Engineer: Which surface does the binder cover on this target, an SCP2 domain-containing protein from Chloroflexota?

The target sequence, possibly a single domain, is MATREELREALADYVKRGQANERVRRTLKNWNCVMHLQAEDVPGASFTMTITDGELGEIQDGLVGDAADLIIRGNSEDLANIFWGDENPASNYMQGAIKVQGSQDDVMRLDAMAMFIFLDR

The starting 67-residue minibinder is KRSLEERLAQVLAMIAVVERYIRFLEEERREGRGLSSEEVDRLLDIFRDLLEEAKEYARELEEELAQ

Predicted complex (target, then binder):
Amino acid sequence: MATREELREALADYVKRGQANERVRRTLKNWNCVMHLQAEDVPGASFTMTITDGELGEIQDGLVGDAADLIIRGNSEDLANIFWGDENPASNYMQGAIKVQGSQDDVMRLDAMAMFIFLDR
Amino acid sequence: KRSLEERLAQVLAMIAVVERYIRFLEEERREGRGLSSEEVDRLLDIFRDLLEEAKEYARELEEELAQ
């Protein structure tokens, strides 16, 4: 189990690694998306991230806004392991550990970003 | 914590997902619905690049396991 603060730090590191990856930036280009992330097992461990034309905004505490384009839910340990680079998120989808809701287009872009970060050795 | 076998399994699962997305995008391109042809071509380039990198990583892992 990861704490709220550990999860936030892992997510911030994940975002930094994504912003440094040229292929991730290519994936994010022309993409506008509001994402809600929820660790279902830790009260108050919810975050909002906004992508505006390829730029990842600062991580906001809580579920900001009335709606999101992508809703990502999972337990805190699975989410943190993805953010720390220990887990491939595509594998977690197949096991049902991470639940993602959104349009096919948004999910494909999320997956591409996550996969490039996972492959970035 | 993760073994080389587990890491290879994760990469192979990734490849399967990427191949499914490429097939989906190729059908979208053919039918001309939903996404614009520019967006489909862009996403295809992204996923084909991703597929090539993932396959190369899988080969590296297989070589390490064979040692």

Analyst: Its two helices lie over a mostly helical patch. The target's Met108, Ala112, Met115, Phe116, Phe118 and Leu119 form a hydrophobic strip, bordered by Arg23, Arg26, Arg109, Asp105 and Asp111. All structures and outcomes here are computed, not measured.

Engineer: Each round mutates the incumbent, the best design so far. What does L25F do, in helix 1?

Analyst: It is predicted to be tolerated, with no gain. Phenylalanine rests against target Met108 as leucine does, so the extra bulk finds no new partner. The start remains the incumbent.

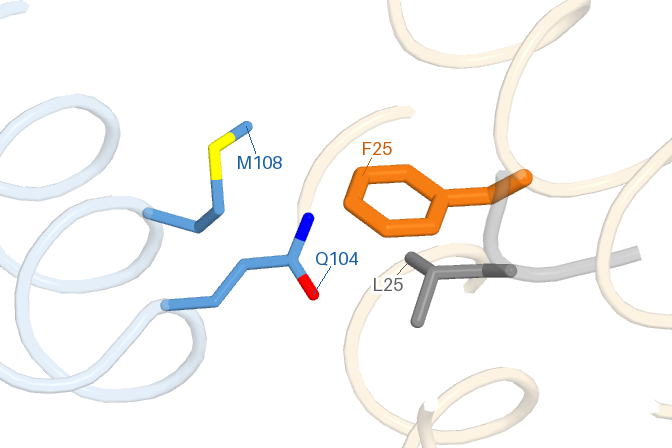
L25F beside target Gln104 and Met108, with the old side chain gray, the new one orange and target residues blue. These views use one predicted model apiece and draw its polar contacts as dashes; a bond that most other predictions lack is treated as absent in the text.

Engineer: And L35S, in the loop between the helices?

Analyst: The prediction comes out level, so it is not kept. Leucine leans on target Asp105, while serine hydrogen bonds to it, apparently an even trade.

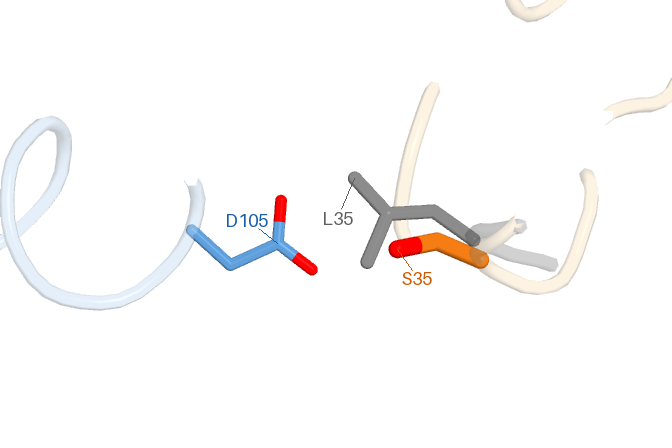
L35S with target Asp105.

Engineer: What about F24T+L35N?

Analyst: Affinity is expected to stay about the same. In helix 1, threonine gives up phenylalanine's contact with target Met108 and only grazes Gln104. Asparagine hydrogen bonds to target Asp105, though binder Glu28 now lies near that like charge. The incumbent stands.

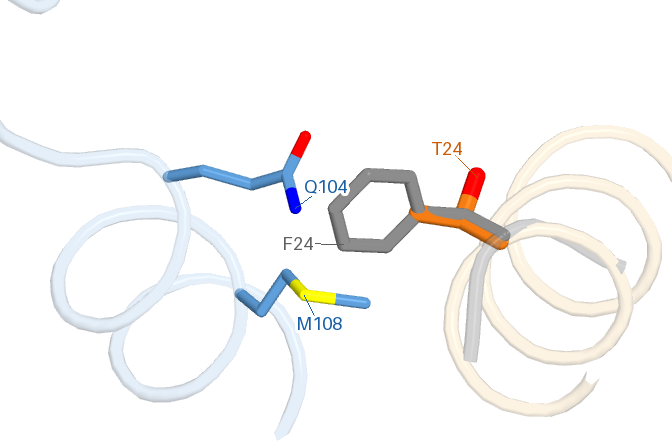
F24T with target Gln104 and Met108.

Engineer: How does L50F fare, in helix 2?

Analyst: It comes out behind in the prediction and is dropped. Leucine sits against target Ala112, Met115 and Phe116. The ring leaves Ala112 and reaches Arg23 and Leu119, while binder Asp49 loses its salt bridge to target Arg26. The larger side chain may fit poorly enough to shift its neighbors.

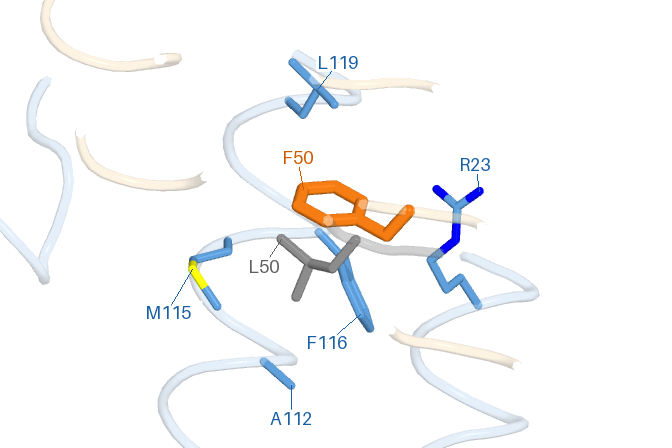
L50F among target Arg23, Ala112, Met115, Phe116 and Leu119.

Engineer: What happens with L25N+L43V?

Analyst: The pair is predicted to weaken binding severely and is discarded. In the incumbent, Leu25 touches target Met108, and Leu43 in helix 2 just brushes Met108 and Arg109. The variant cannot be placed reliably, so its contacts are unknown. A polar group and a shorter side chain might disturb this nonpolar region or the binder's fold, but neither can be blamed alone.

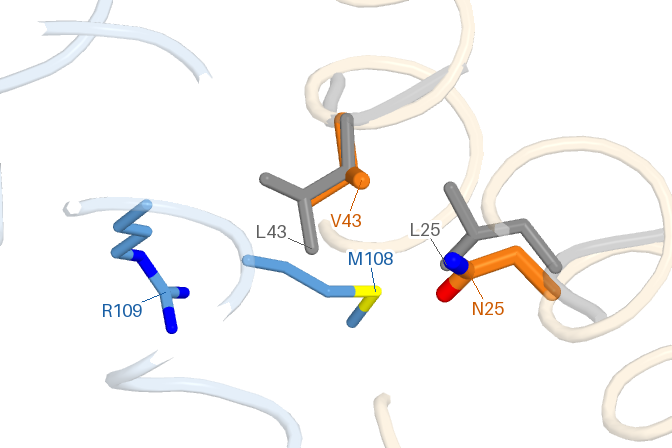
L25N+L43V laid onto the earlier design's pose, with target Met108 and Arg109.

Engineer: And F24L+E53H?

Analyst: This is predicted to be neutral, and the incumbent stays. Leucine keeps target Met108 but loses Gln104. In helix 2, histidine replaces glutamate's salt bridge to target Arg23 with a hydrogen bond and packing, and lets go of Leu119. A polar partner may be enough for that arginine.

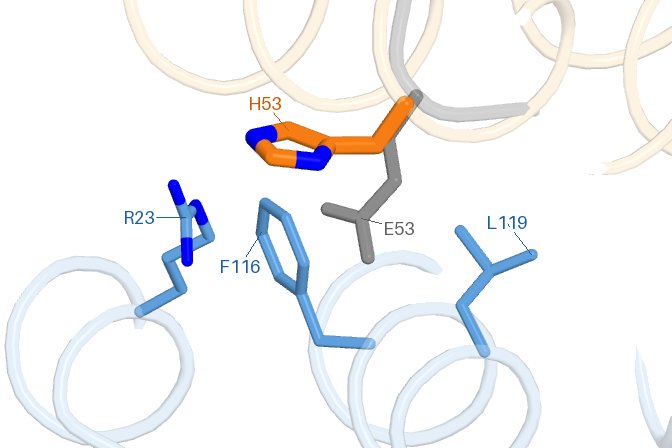
E53H with target Arg23, Phe116 and Leu119.

Engineer: What does I46E do, in helix 2?

Analyst: It leaves predicted binding essentially unchanged and is not adopted. Isoleucine touches target Phe116, whereas glutamate forms a salt bridge with Arg26. Binder Asp49 loses its own bridge to that arginine, so the pairing seems merely to change hands.

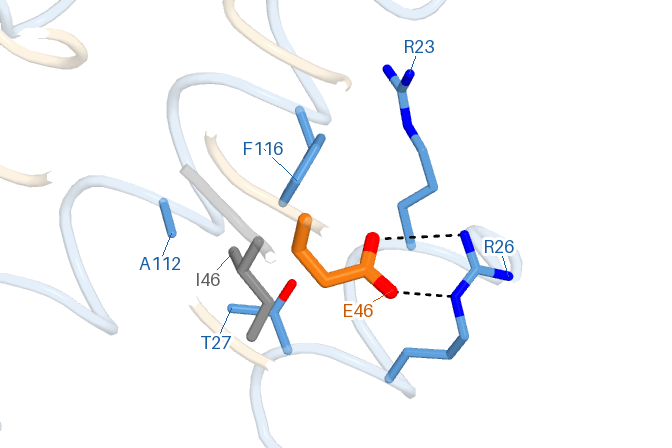
I46E with target Arg23, Arg26, Thr27 and Phe116.

Engineer: How about L25A+R42W?

Analyst: The prediction puts it even with the incumbent, which stays. Alanine loses target Met108, although binder Leu43 now reaches it. In helix 2, Arg42 only skims target Lys29 and Asn30, while tryptophan lies against Thr27 and Arg109. Gains may offset losses.

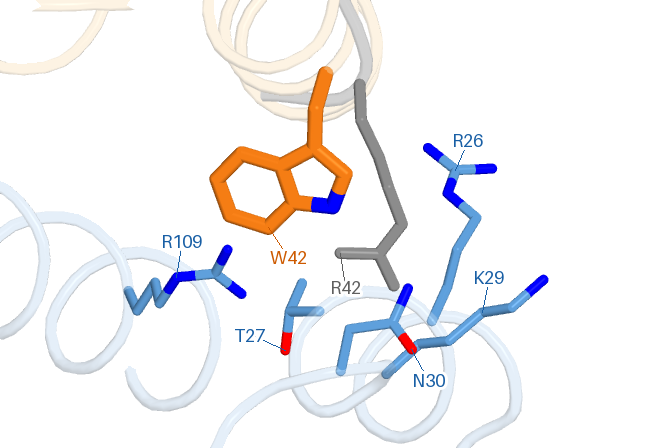
R42W with target Thr27, Lys29, Asn30 and Arg109.

Engineer: And M14I+E60G?

Analyst: No real change in affinity is expected, so neither is kept. In helix 1, isoleucine retains methionine's contacts with target Asn88, Met115 and Phe118 but misses Leu119, which binder Val11 picks up. Position 60, late in helix 2, has no lasting target contact with either residue.

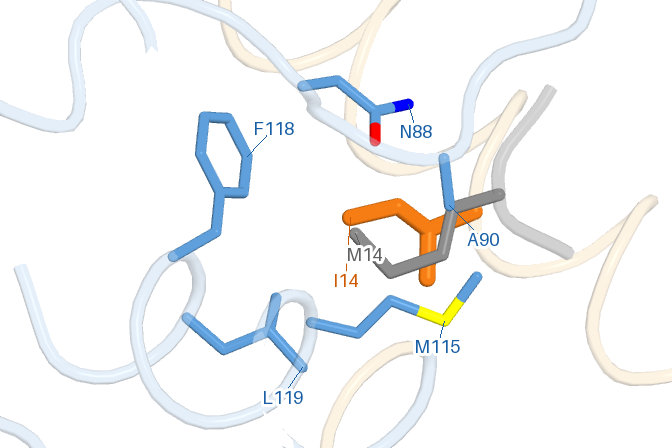
M14I with target Asn88, Met115, Phe118 and Leu119.

Engineer: What about M14I+E39K?

Analyst: It comes out ahead in the prediction and becomes the incumbent. Isoleucine now keeps all of methionine's partners, including target Leu119. In helix 2, lysine gives up glutamate's salt bridge to target Arg109 and settles against Asp105, where a positive charge may be welcome. Binder Val11 and Leu43 also gain target Leu119 and Met108, respectively. The previous round hints that E39K matters, but E60G could have masked a benefit of M14I, so the credit stays with the pair.

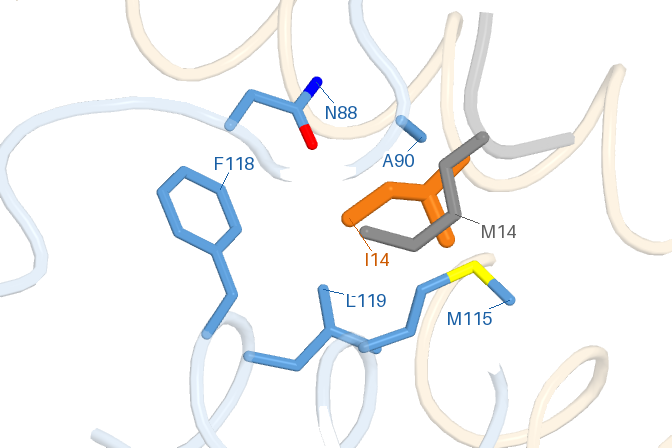
M14I from M14I+E39K, with target Asn88, Met115, Phe118 and Leu119.

Engineer: What does E60T do on that background?

Analyst: It is expected to reduce affinity, so Glu60 stays. In this incumbent, the glutamate forms a salt bridge with target Arg121. Threonine loses it, binder Tyr57 slips off that arginine, and binder Arg7 ends up near its like charge. The bridge is absent in the starting design, which may explain why E60G was tolerated alongside M14I.

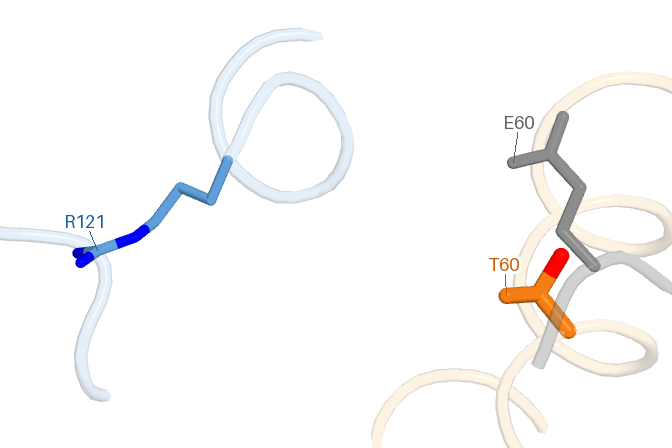
E60T with target Arg121.

Engineer: And R2F, in the binder's N-terminal loop?

Analyst: It is predicted to strengthen binding and joins M14I+E39K in the incumbent. Arg2 hydrogen bonds to the backbone of target Asp86 in the starting design, but has no persistent contact by this round. Phenylalanine lies against Asp86, so the ring probably puts an idle position to use.

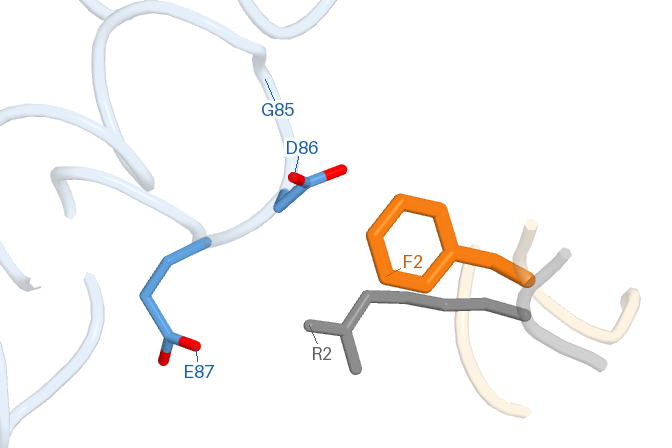
R2F with target Gly85, Asp86 and Glu87.

Engineer: How does A54R+E56L fare, in helix 2?

Analyst: It falls far behind in the prediction and is dropped. Ala54 lies at the fringe of target Leu119, and Glu56 at the fringe of Arg121. No trustworthy placement emerges for the variant. A long, charged arginine may not fit beside that leucine, but losing an acid near Arg121 could also contribute.

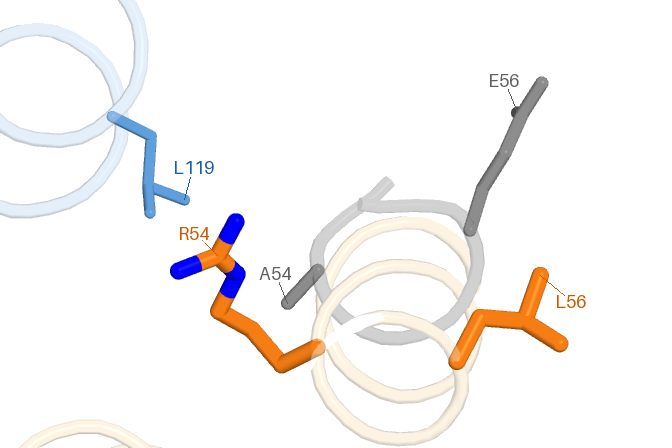
A54R+E56L with target Leu119.

Engineer: What about R7F+F47W?

Analyst: The combination is predicted to be damaging, and the incumbent holds. In helix 1, Phe7 trades arginine's hydrogen bond to the backbone of target Phe118 for packing against Phe118 and Arg121. In helix 2, Trp47 keeps phenylalanine's partners, target Met108 and Ala112, adds Asp111 and Met115, and hydrogen bonds to the Met108 backbone. However, binder Val18 loses target Met115 and binder Tyr21 loses Asp111, suggesting that the bigger ring crowds out helix 1.

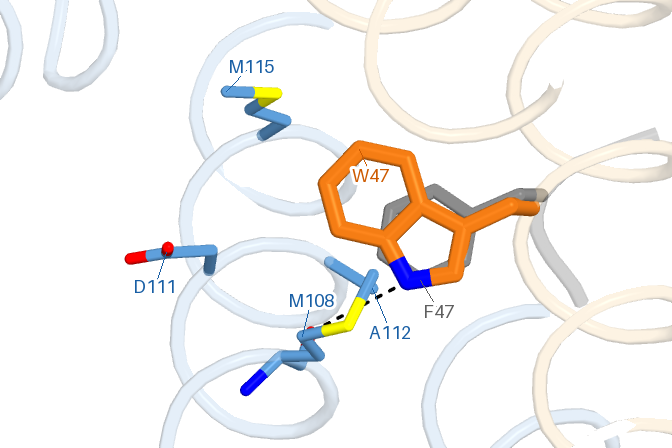
F47W from R7F+F47W, with target Met108, Asp111, Ala112 and Met115.

Engineer: And V17Y, in helix 1?

Analyst: Predicted affinity hardly moves, so valine stays. Tyrosine keeps target Ala90 and Met115, reaches Gln95 and hydrogen bonds to Asp111. The contacts do not explain why these additions bring no gain.

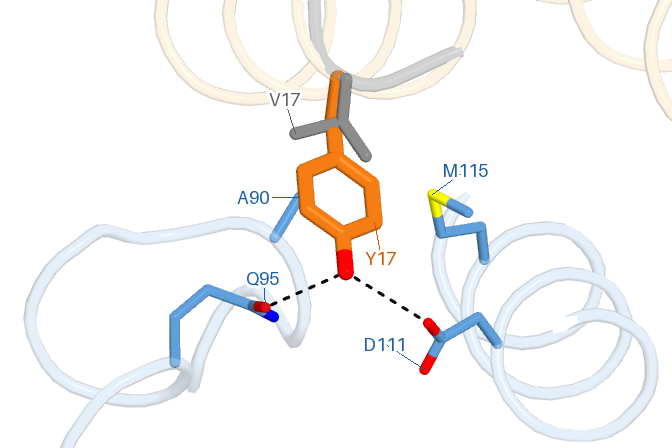
V17Y with target Ala90, Gln95, Asp111 and Met115.

Engineer: What does Q10H+F47W do?

Analyst: It is predicted to weaken binding and is not carried forward. In helix 1, histidine preserves glutamine's contacts with target Asn88 and Phe118 and adds a hydrogen bond to Asn88. Tryptophan again spreads onto target Asp111 and Met115, while binder Ile14 and Val17 lose Met115 and binder Arg7 loses its hydrogen bond to Phe118. Both tryptophan variants cost helix 1 some contacts, which makes F47W the likely cause, though it never appears alone.

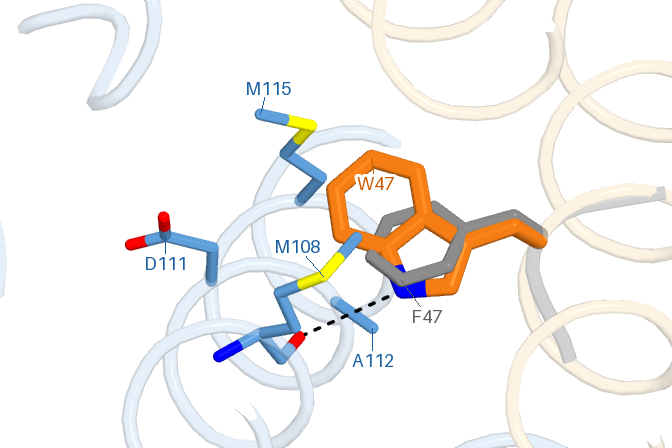
F47W from Q10H+F47W, with target Met108, Asp111, Ala112 and Met115.

Engineer: Which design is best overall?

Analyst: The one carrying R2F+M14I+E39K. It comes out far ahead of the start in the prediction, with a confidently modelled interface.

Its sequence is KFSLEERLAQVLAIIAVVERYIRFLEEERREGRGLSSEKVDRLLDIFRDLLEEAKEYARELEEELAQ

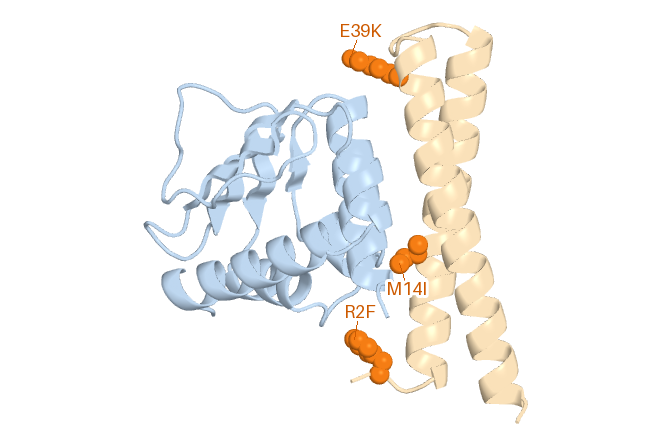
The final complex, with the target pale blue, the binder pale orange and side chains that differ from the start as orange spheres.

Engineer: So what does this target want from a binder?

Analyst: The predictions favor closely fitting nonpolar side chains along its hydrophobic strip. Binder Ile14, Val17 and Val18 cover target Met115, with Ile14 also reaching Phe118 and Leu119. Binder Phe47 and Leu50 flank target Ala112, while binder Tyr21, Phe24, Leu25 and Leu43 surround Met108, the tyrosine also hydrogen bonding to Asp111.

At the edges, they favor acids facing the target's arginines: binder Asp49 and Glu53 at Arg23 and Arg26, and especially Glu60 at Arg121. They also favor phenylalanine at binder position 2, beside target Asp86, and Lys39 near target Asp105 in combination with Ile14. Binder positions 17, 24, 35 and 46 appear forgiving.

They disfavor larger rings at binder position 50 and probably 47, and the pairs L25N+L43V and A54R+E56L most of all. On this surface, a side chain that adds contacts may still be a poor choice if it displaces those its neighbors already make.